# Fitting a nanobody to the strands and loops of a DP-EP protein

A protein surface that mixes exposed backbone, nonpolar side chains and charges of both signs makes competing demands on a binder. Polar groups that lose their water need new partners, while nonpolar patches need covering without crowding. The site considered here, on a DP-EP family protein from Lacimicrobium, posed this problem to a 122-residue nanobody.

Target sequence, possibly one domain of the full protein: MTDTPQIEFKVTVDISVTPPVFTIYNQQGHIDNNPINVTENNTRIIYRLKDNNDGLKFIAPEVSDDPHGDITPSISEDGQTLTITDSDADNETICVRLVVIQANSPDTHYVSQDPQIRNRPPA

Starting nanobody: QVQLQESGGGSVQAGGSLKLSCAASGRTFSINTMGWFRQAPGQDREFVATINRRGFPSYADSVKGRFTISRDNAKNTGYLQMNSLKPEDTAVYYCAAYMRPPGSGHIATAYWGQGTQVTVSS

A model of the two together, with the target as the first chain:
Amino acid sequence: MTDTPQIEFKVTVDISVTPPVFTIYNQQGHIDNNPINVTENNTRIIYRLKDNNDGLKFIAPEVSDDPHGDITPSISEDGQTLTITDSDADNETICVRLVVIQANSPDTHYVSQDPQIRNRPPA
Amino acid sequence: QVQLQESGGGSVQAGGSLKLSCAASGRTFSINTMGWFRQAPGQDREFVATINRRGFPSYADSVKGRFTISRDNAKNTGYLQMNSLKPEDTAVYYCAAYMRPPGSGHIATAYWGQGTQVTVSS
């Protein structure tokens, strides 16, 4: 079976404040800003921008602590959907932070405060 | 402080190729993302491509499949391979280096190069 586990979120980004505020909504519409604990190989994590009146688009996320290169991002043509494939849910912690750019303001990128994905090692 | 030096611009016929380079010097360890923007006469500066420290690229729709961004972290240098060039690619191309100090900030701020001219003739 080659089906992949899949988790979908909606994201708002408030750039009217400093620091910018990223808010993550789960599929039930509840706010869930906690990092995702990925426990299955080839998990697809999908973020869709919503309420985007500022012309924001995803660009490649910041990835740290991924020595095996498990994270593969993909961004839709309109920049409104980011798909992250985590190929290996082993005992390593990988930090992924969302990054958006405003098309008419090239001097800055906006970066989420907290990591969005961790491969969770057992205690 | 980071200084950026673009090179590789020039004139080429439509369908041709150019490779731009952007060498960074100074406090380069803080560079998170390198990028390329372009500005044609009478136009706003337009996003072309970015590449982060892990080598993940992002492209404007107008250049996908024709341009390839890359970076060599050991040399602190970014590259933009431009293939299948069209007259509408004619512009001054600017390198950007986006920096966010470790452990702080949610805004990465760009340092800009001086630009290099690319001219594509019909």

The structures and outcomes below came from a structural model and remain predictions, plausible but untested by experiment. Residues are numbered sequentially along each chain, not by an antibody scheme.

In the starting complex, the binder's CDR3 ran alongside target D107 to V111, pairing backbone with backbone. CDR2 lay against target I59 to V63 and P73, while framework residues F37 and W112 met target P106. Each candidate was made from the best design so far, called the template, and compared with it.

## 1. F56W and A108L

Binder F56, in CDR2, rested on target V63 and P73. Binder A108, in CDR3, formed a backbone hydrogen bond with target H109. The candidate carrying both mutations outperformed the starting design in silico and became the template.

W56 kept the old contacts and spread onto target A60, P61 and I71. L108 retained the backbone bond and added side-chain packing against target H109 and V111, while binder R100 left target V111 and the like charge of R97. Both larger side chains probably buried more nonpolar surface, although this comparison could not divide the credit.

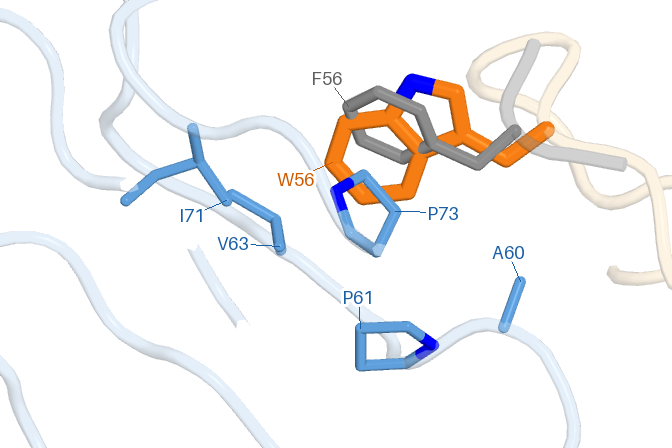
F56W beside target A60, P61, V63, I71 and P73, with the old side chain gray, the new one orange and target residues blue. In every panel, a dashed line is a polar contact in that particular model; some don't hold up in repeat predictions, and the text doesn't count them.

## 2. A110R

Binder A110, in CDR3, lay against target D107 and shared a backbone hydrogen bond with it. With arginine here, the candidate underperformed in silico by a wide margin and was discarded.

The complex could not be modelled reliably, leaving no new contacts to examine. Arginine might seem a natural partner for aspartate, but a long side chain probably had no room where the backbones approached so closely.

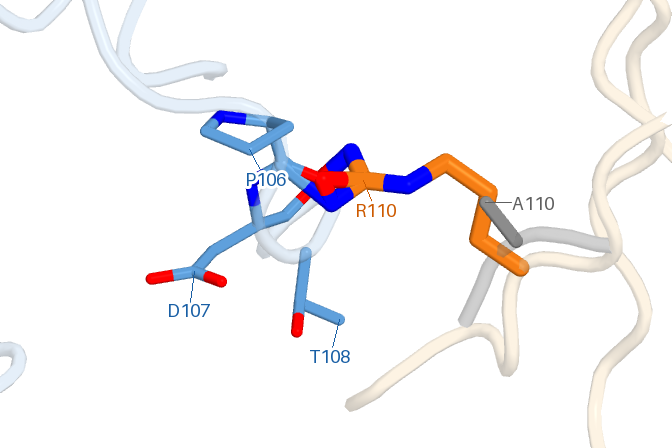
A110R near target P106, D107 and T108.

## 3. N32G and Y98R

In the template, binder N32 of CDR1 hydrogen-bonded to target E62. Binder Y98 of CDR3 leaned on target H109 and hydrogen-bonded to the backbone of P106. The double mutant severely underperformed in silico, and the template stood.

Again, no dependable binding arrangement emerged. Glycine removed a polar side chain, and arginine put a flexible, charged group in place of an interface ring. The latter seemed the more disruptive chemistry, but neither mutation was tested alone.

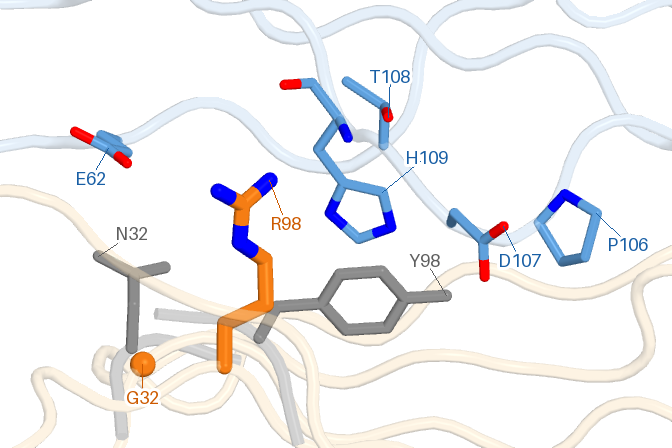
Y98R and N32G laid onto the earlier design's pose, with target E62, P106, D107, T108 and H109.

## 4. M99A and L108A

Binder M99, in CDR3, had no consistent contact with the target, whereas L108 covered target H109 and V111. Shortening both gave a candidate that underperformed in silico and was set aside.

A99 also made no lasting contact, and A108 kept only its backbone bond. Binder R100 and H106 now packed against target V111, R100 again approached target R97, and N32 lost its bond to target E62. The missing leucine packing was the likeliest cause, though M99 might have helped shape the loop.

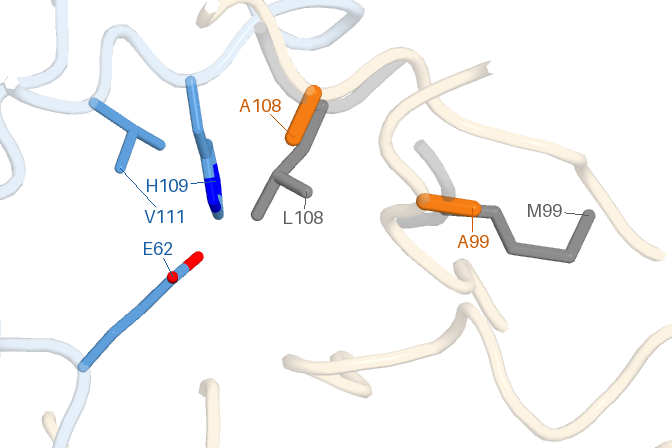
L108A and M99A with target E62, H109 and V111.

## 5. H106E

Binder H106, in CDR3, touched target P19, P20 and Q113 and paired its backbone with V111. Glutamate left the candidate level with the template in silico, so the mutation was not adopted.

E106 preserved those contacts, adding packing on target V111 and a hydrogen bond to Q113. Binder R100 also came near target R97. The backbone pairing may have mattered more than side-chain identity, since the extra contacts brought no net benefit.

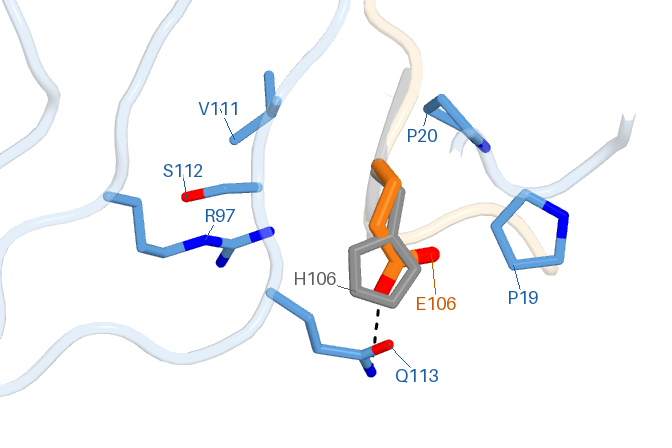
H106E among target P19, P20, R97, V111, S112 and Q113.

## 6. G105D

Binder G105, in CDR3, only grazed target V111. The aspartate candidate outperformed the template in silico and took its place.

D105 formed a salt bridge with target R97, along with a hydrogen bond to it involving backbone. Binder H106 lost contact with target Q113, and R100 moved close to target R97. The new carboxylate probably helped by pairing with the target's positive charge, and it may also have softened the repulsion between the arginines. As the sole mutation, G105D could be credited with the gain.

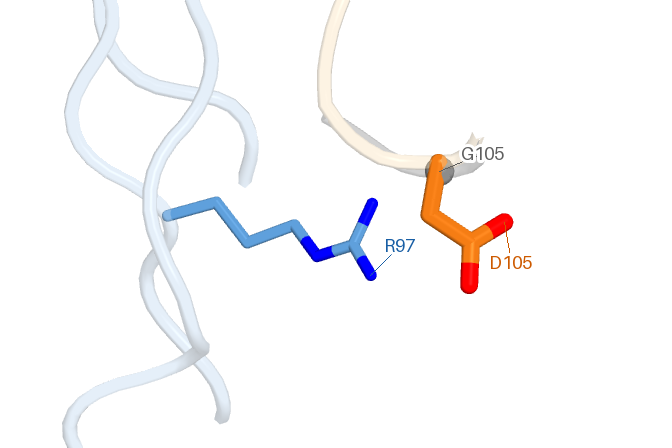
G105D beside target R97.

## 7. Y98F and L108A

Binder Y98 hydrogen-bonded to the backbone of target P106 and rested on H109, while binder L108 packed against target H109 and V111. This candidate underperformed in silico, and neither mutation was kept.

F98 still met target H109 but lacked the hydroxyl needed for the hydrogen bond. A108 held its backbone bond without the packing, and binder H106 regained target Q113. Either the lost bond or the lost packing could have explained the decline.

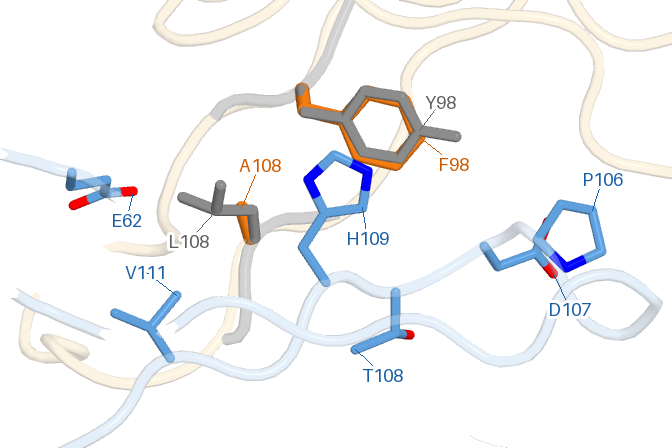
L108A and Y98F with target E62, P106, D107, T108, H109 and V111.

## 8. L108G and A110N

Binder L108 and A110 paired their backbones with target H109 and D107, respectively, and packed against the same stretch. Changing them together produced a candidate that underperformed heavily in silico and was dropped.

G108 only brushed target T108 and H109, and N110 scarcely reached D107 and H109. Both backbone bonds disappeared, as did the bond from binder Y98 to target P106. Glycine's flexibility and asparagine's extra bulk may each have loosened the pairing.

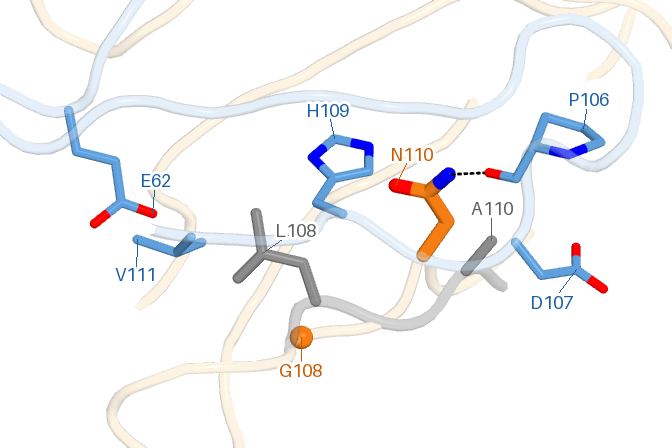
L108G and A110N near target E62, P106, D107, H109 and V111.

## 9. R54N and W56I

In CDR2, binder R54 formed a salt bridge with target D66, and W56 covered target P61, V63, I71 and P73. The candidate underperformed in silico, leaving the template unchanged.

N54 traded the salt bridge for a hydrogen bond to the backbone of target V63. I56 reached only target A60 and P73, while binder H106 regained target Q113. A compact, branched side chain apparently covered this patch less well than a broad ring, but the lost charge pair could also have been responsible.

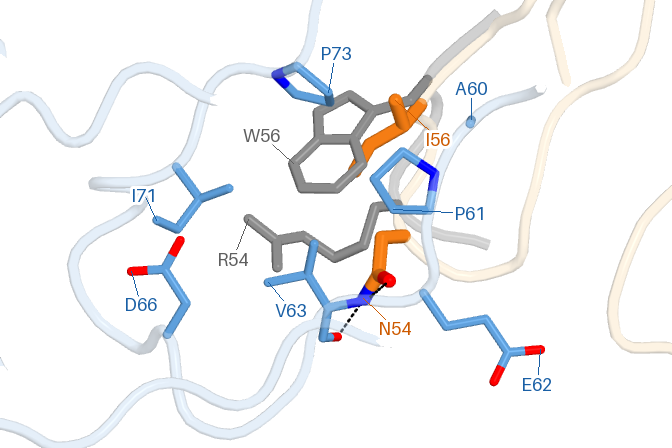
W56I and R54N with target A60, P61, E62, V63, D66, I71 and P73.

## 10. T109S

Binder T109, in CDR3, made only glancing contact with target D107. Serine made no appreciable difference in silico, and the template retained threonine.

S109 was equally peripheral. Elsewhere, binder H106 and I107 gained contacts with target Q113 and Y110, respectively, while T33 left target H109. Threonine's methyl group evidently contributed little.

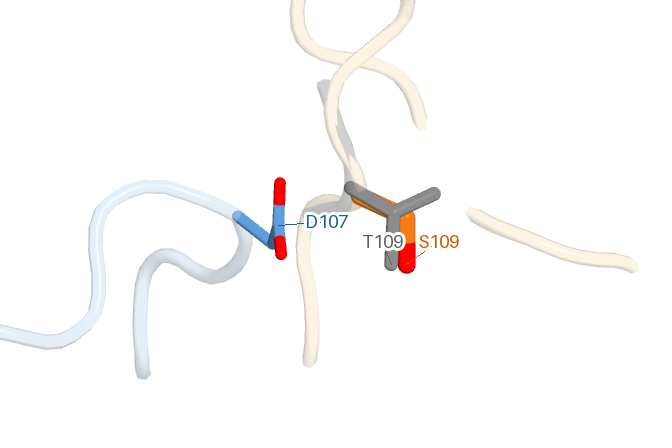
T109S next to target D107.

## 11. N32S and S104I

Binder N32 hydrogen-bonded to target E62, while S104, in CDR3, had no persistent target contact. In silico, this candidate outperformed the template, and both mutations were carried forward.

S32 only skimmed target E62, I104 made no lasting contact, and binder F47 lost its packing on target I101. The contacts did not explain the improvement, and neither mutation could be singled out.

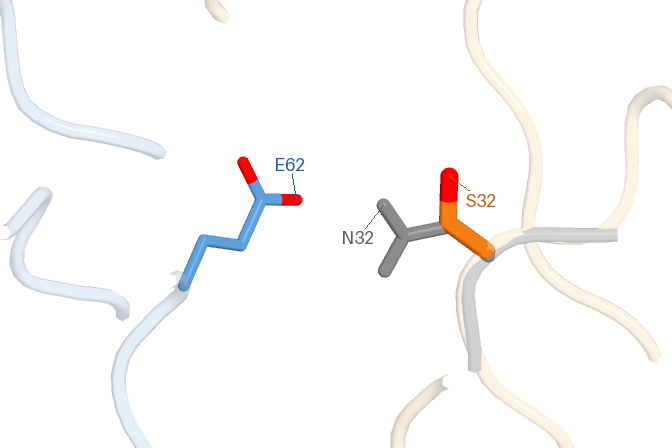
N32S beside target E62.

## 12. S58I and D105S

Binder S58, in CDR2, touched target I59 and hydrogen-bonded to the backbone of A60. Binder D105 was paired with target R97. The candidate bearing both mutations underperformed in silico and was not retained.

I58 packed against target I59, A60 and I75 but gave up the hydrogen bond, and S105 lost hold of the target. New hydrogen bonds from binder S32 to target E62 and from binder H106 to target Q113 did not compensate. Losing the aspartate probably hurt, given its earlier benefit, although the cost of S58I remained unknown.

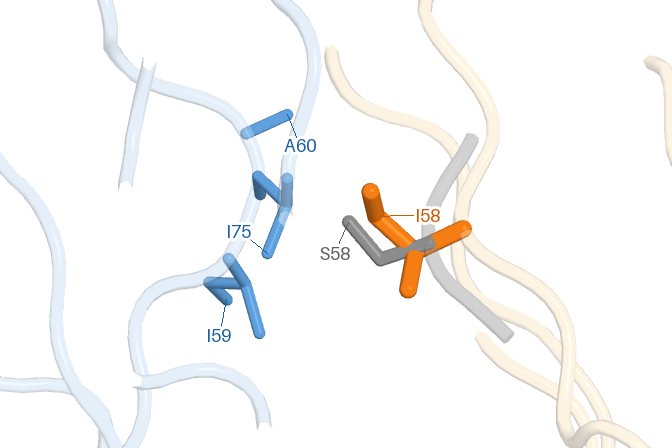
S58I against target I59, A60 and I75.

## 13. T50V and Y98N

Binder T50, in CDR2, lightly touched target I59 and H109. Binder Y98 spanned target H109 and the backbone of P106. The resulting candidate underperformed in silico, so the template remained.

V50 stayed marginal. N98 still touched target H109 but hydrogen-bonded to the backbone of D107 instead. Binder A110 lost its backbone bond to target D107, and W112 lost its contacts with target P106 and D107, despite gains elsewhere by binder S32, T33 and F47. The shorter asparagine may have disturbed this network, though it was not tested apart from T50V.

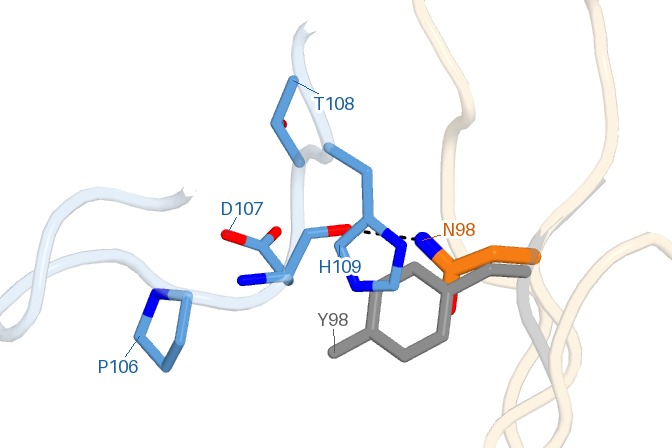
Y98N with target P106, D107, T108 and H109.

## 14. L108A

Binder L108 combined a backbone bond to target H109 with packing on H109 and V111. With alanine as the only change, the candidate underperformed sharply in silico and was rejected.

The backbone bond survived, and only the side-chain packing vanished. This isolated the leucine's contribution and suggested that backbone pairing needed the support of nonpolar contact at this position.

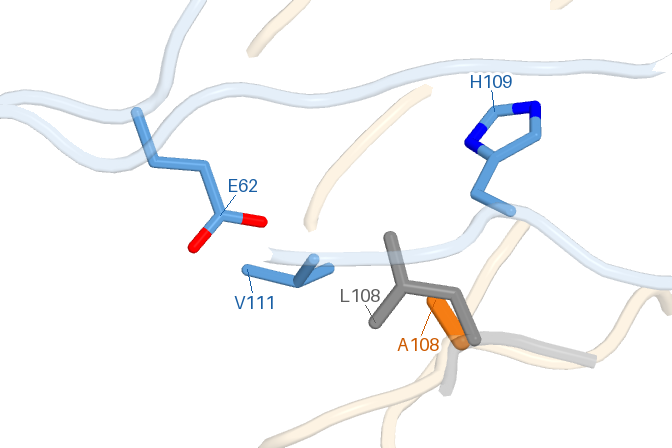
L108A near target E62, H109 and V111.

## 15. H106E and T109S

Binder H106 rested on target P19 and P20 and paired with the backbone of V111, while binder T109 just reached target D107. Together, the mutations matched the template in silico, and neither was adopted.

E106 again added packing on target V111 and Q113 and a hydrogen bond to Q113, and S109 remained peripheral. Binder D105 lost its salt bridge with target R97. Gains and losses may have cancelled, and the result agreed with the neutrality of each mutation alone.

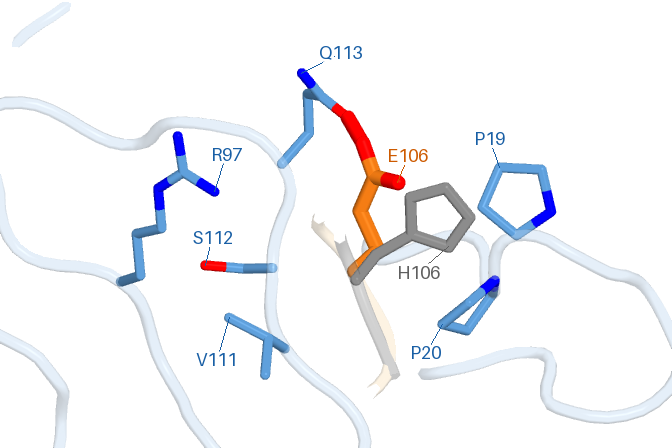
H106E with target P19, P20, R97, V111, S112 and Q113.

## 16. Y98F and L108A

This pair was revisited on the template containing S32 and I104, where binder Y98 still engaged target P106 and H109, and L108 covered target H109 and V111. It underperformed in silico and was discarded.

F98 packed on target D107 and H109 without its hydrogen bond, and A108 kept only backbone pairing. Binder S58 lost target I59 and A60, and W112 left target P106. Because L108A alone had fared worse still, the decline could not be taken as evidence that the tyrosine hydroxyl was essential.

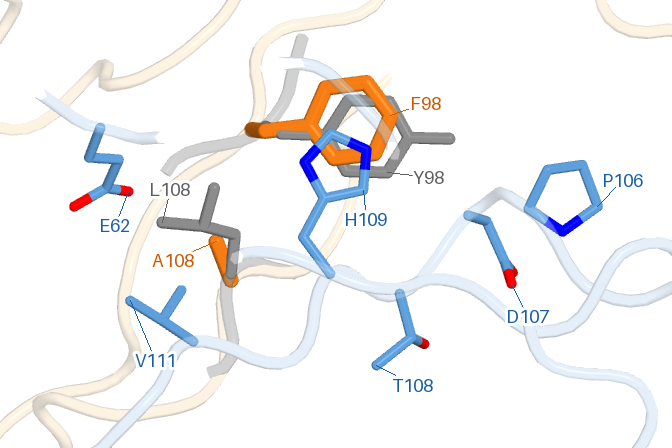
Y98F and L108A among target E62, P106, D107, T108, H109 and V111.

## 17. L108A and T109S

Binder L108 lay on target H109 and V111, and its neighbour T109 grazed target D107. Trimming both yielded a candidate that underperformed in silico, and the template was kept.

A108 retained just the backbone bond, while S109 contacted the target as faintly as threonine had. Since T109S alone had been neutral, the missing leucine was the probable cause. The contacts did not reveal why the loss was milder than with L108A alone.

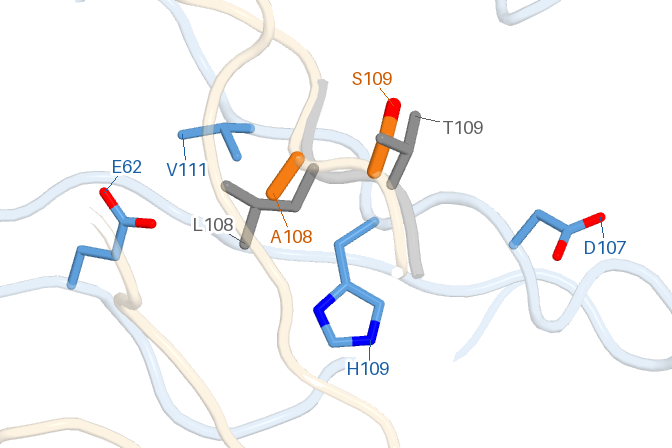
L108A and T109S with target E62, D107, H109 and V111.

## 18. A110Y

Binder A110 sat against target D107, joined to it by a backbone hydrogen bond. The tyrosine candidate underperformed drastically in silico and was abandoned.

No trustworthy complex was obtained. Charged, polar and aromatic replacements at this position had now all accompanied large losses, although asparagine came with a second mutation. All were larger than alanine, which pointed to limited space.

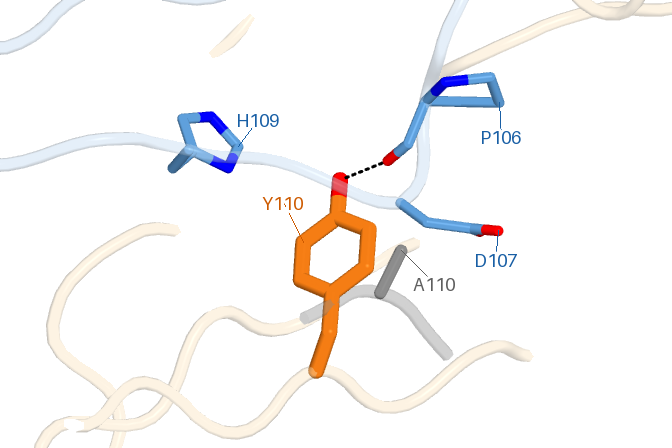
A110Y near target P106, D107 and H109.

## The resulting design

The best design was candidate 11, carrying N32S, F56W, S104I, G105D and A108L. It far outperformed the starting nanobody in silico, and its interface was predicted with moderate confidence.

Final sequence: QVQLQESGGGSVQAGGSLKLSCAASGRTFSISTMGWFRQAPGQDREFVATINRRGWPSYADSVKGRFTISRDNAKNTGYLQMNSLKPEDTAVYYCAAYMRPPGIDHILTAYWGQGTQVTVSS

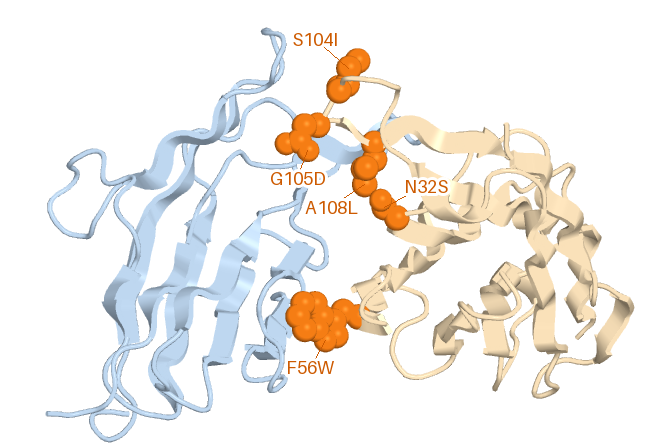
The final complex, with the target pale blue, the binder pale orange and side chains that differ from the start shown as orange spheres.

## What the target asked of a binder

Above all, the predictions favored a CDR3 that paired its backbone with target D107, H109 and V111, through binder positions 110, 108 and 106. Each had its own side-chain preference. Position 108 did best with nonpolar leucine covering target H109 and V111, position 110 with small alanine, and position 106 accepted histidine or glutamate. Binder Y98 and W112 flanked this pairing near target P106, and every candidate that replaced Y98 underperformed, though always alongside another mutation.

Around this core, the predictions favored aspartate at binder position 105, facing target R97. With less certainty, they favored a broad aromatic ring at 56 over the target's P61, V63, I71 and P73 patch, arginine at 54 opposite target D66, and serine at 58 bonded to the backbone of target A60. Position 109 tolerated serine or threonine, while the benefit of S32 and I104 remained unexplained.

The changes to avoid, according to the predictions, were shrinking position 108, enlarging position 110, and giving up established polar pairs for added contact elsewhere.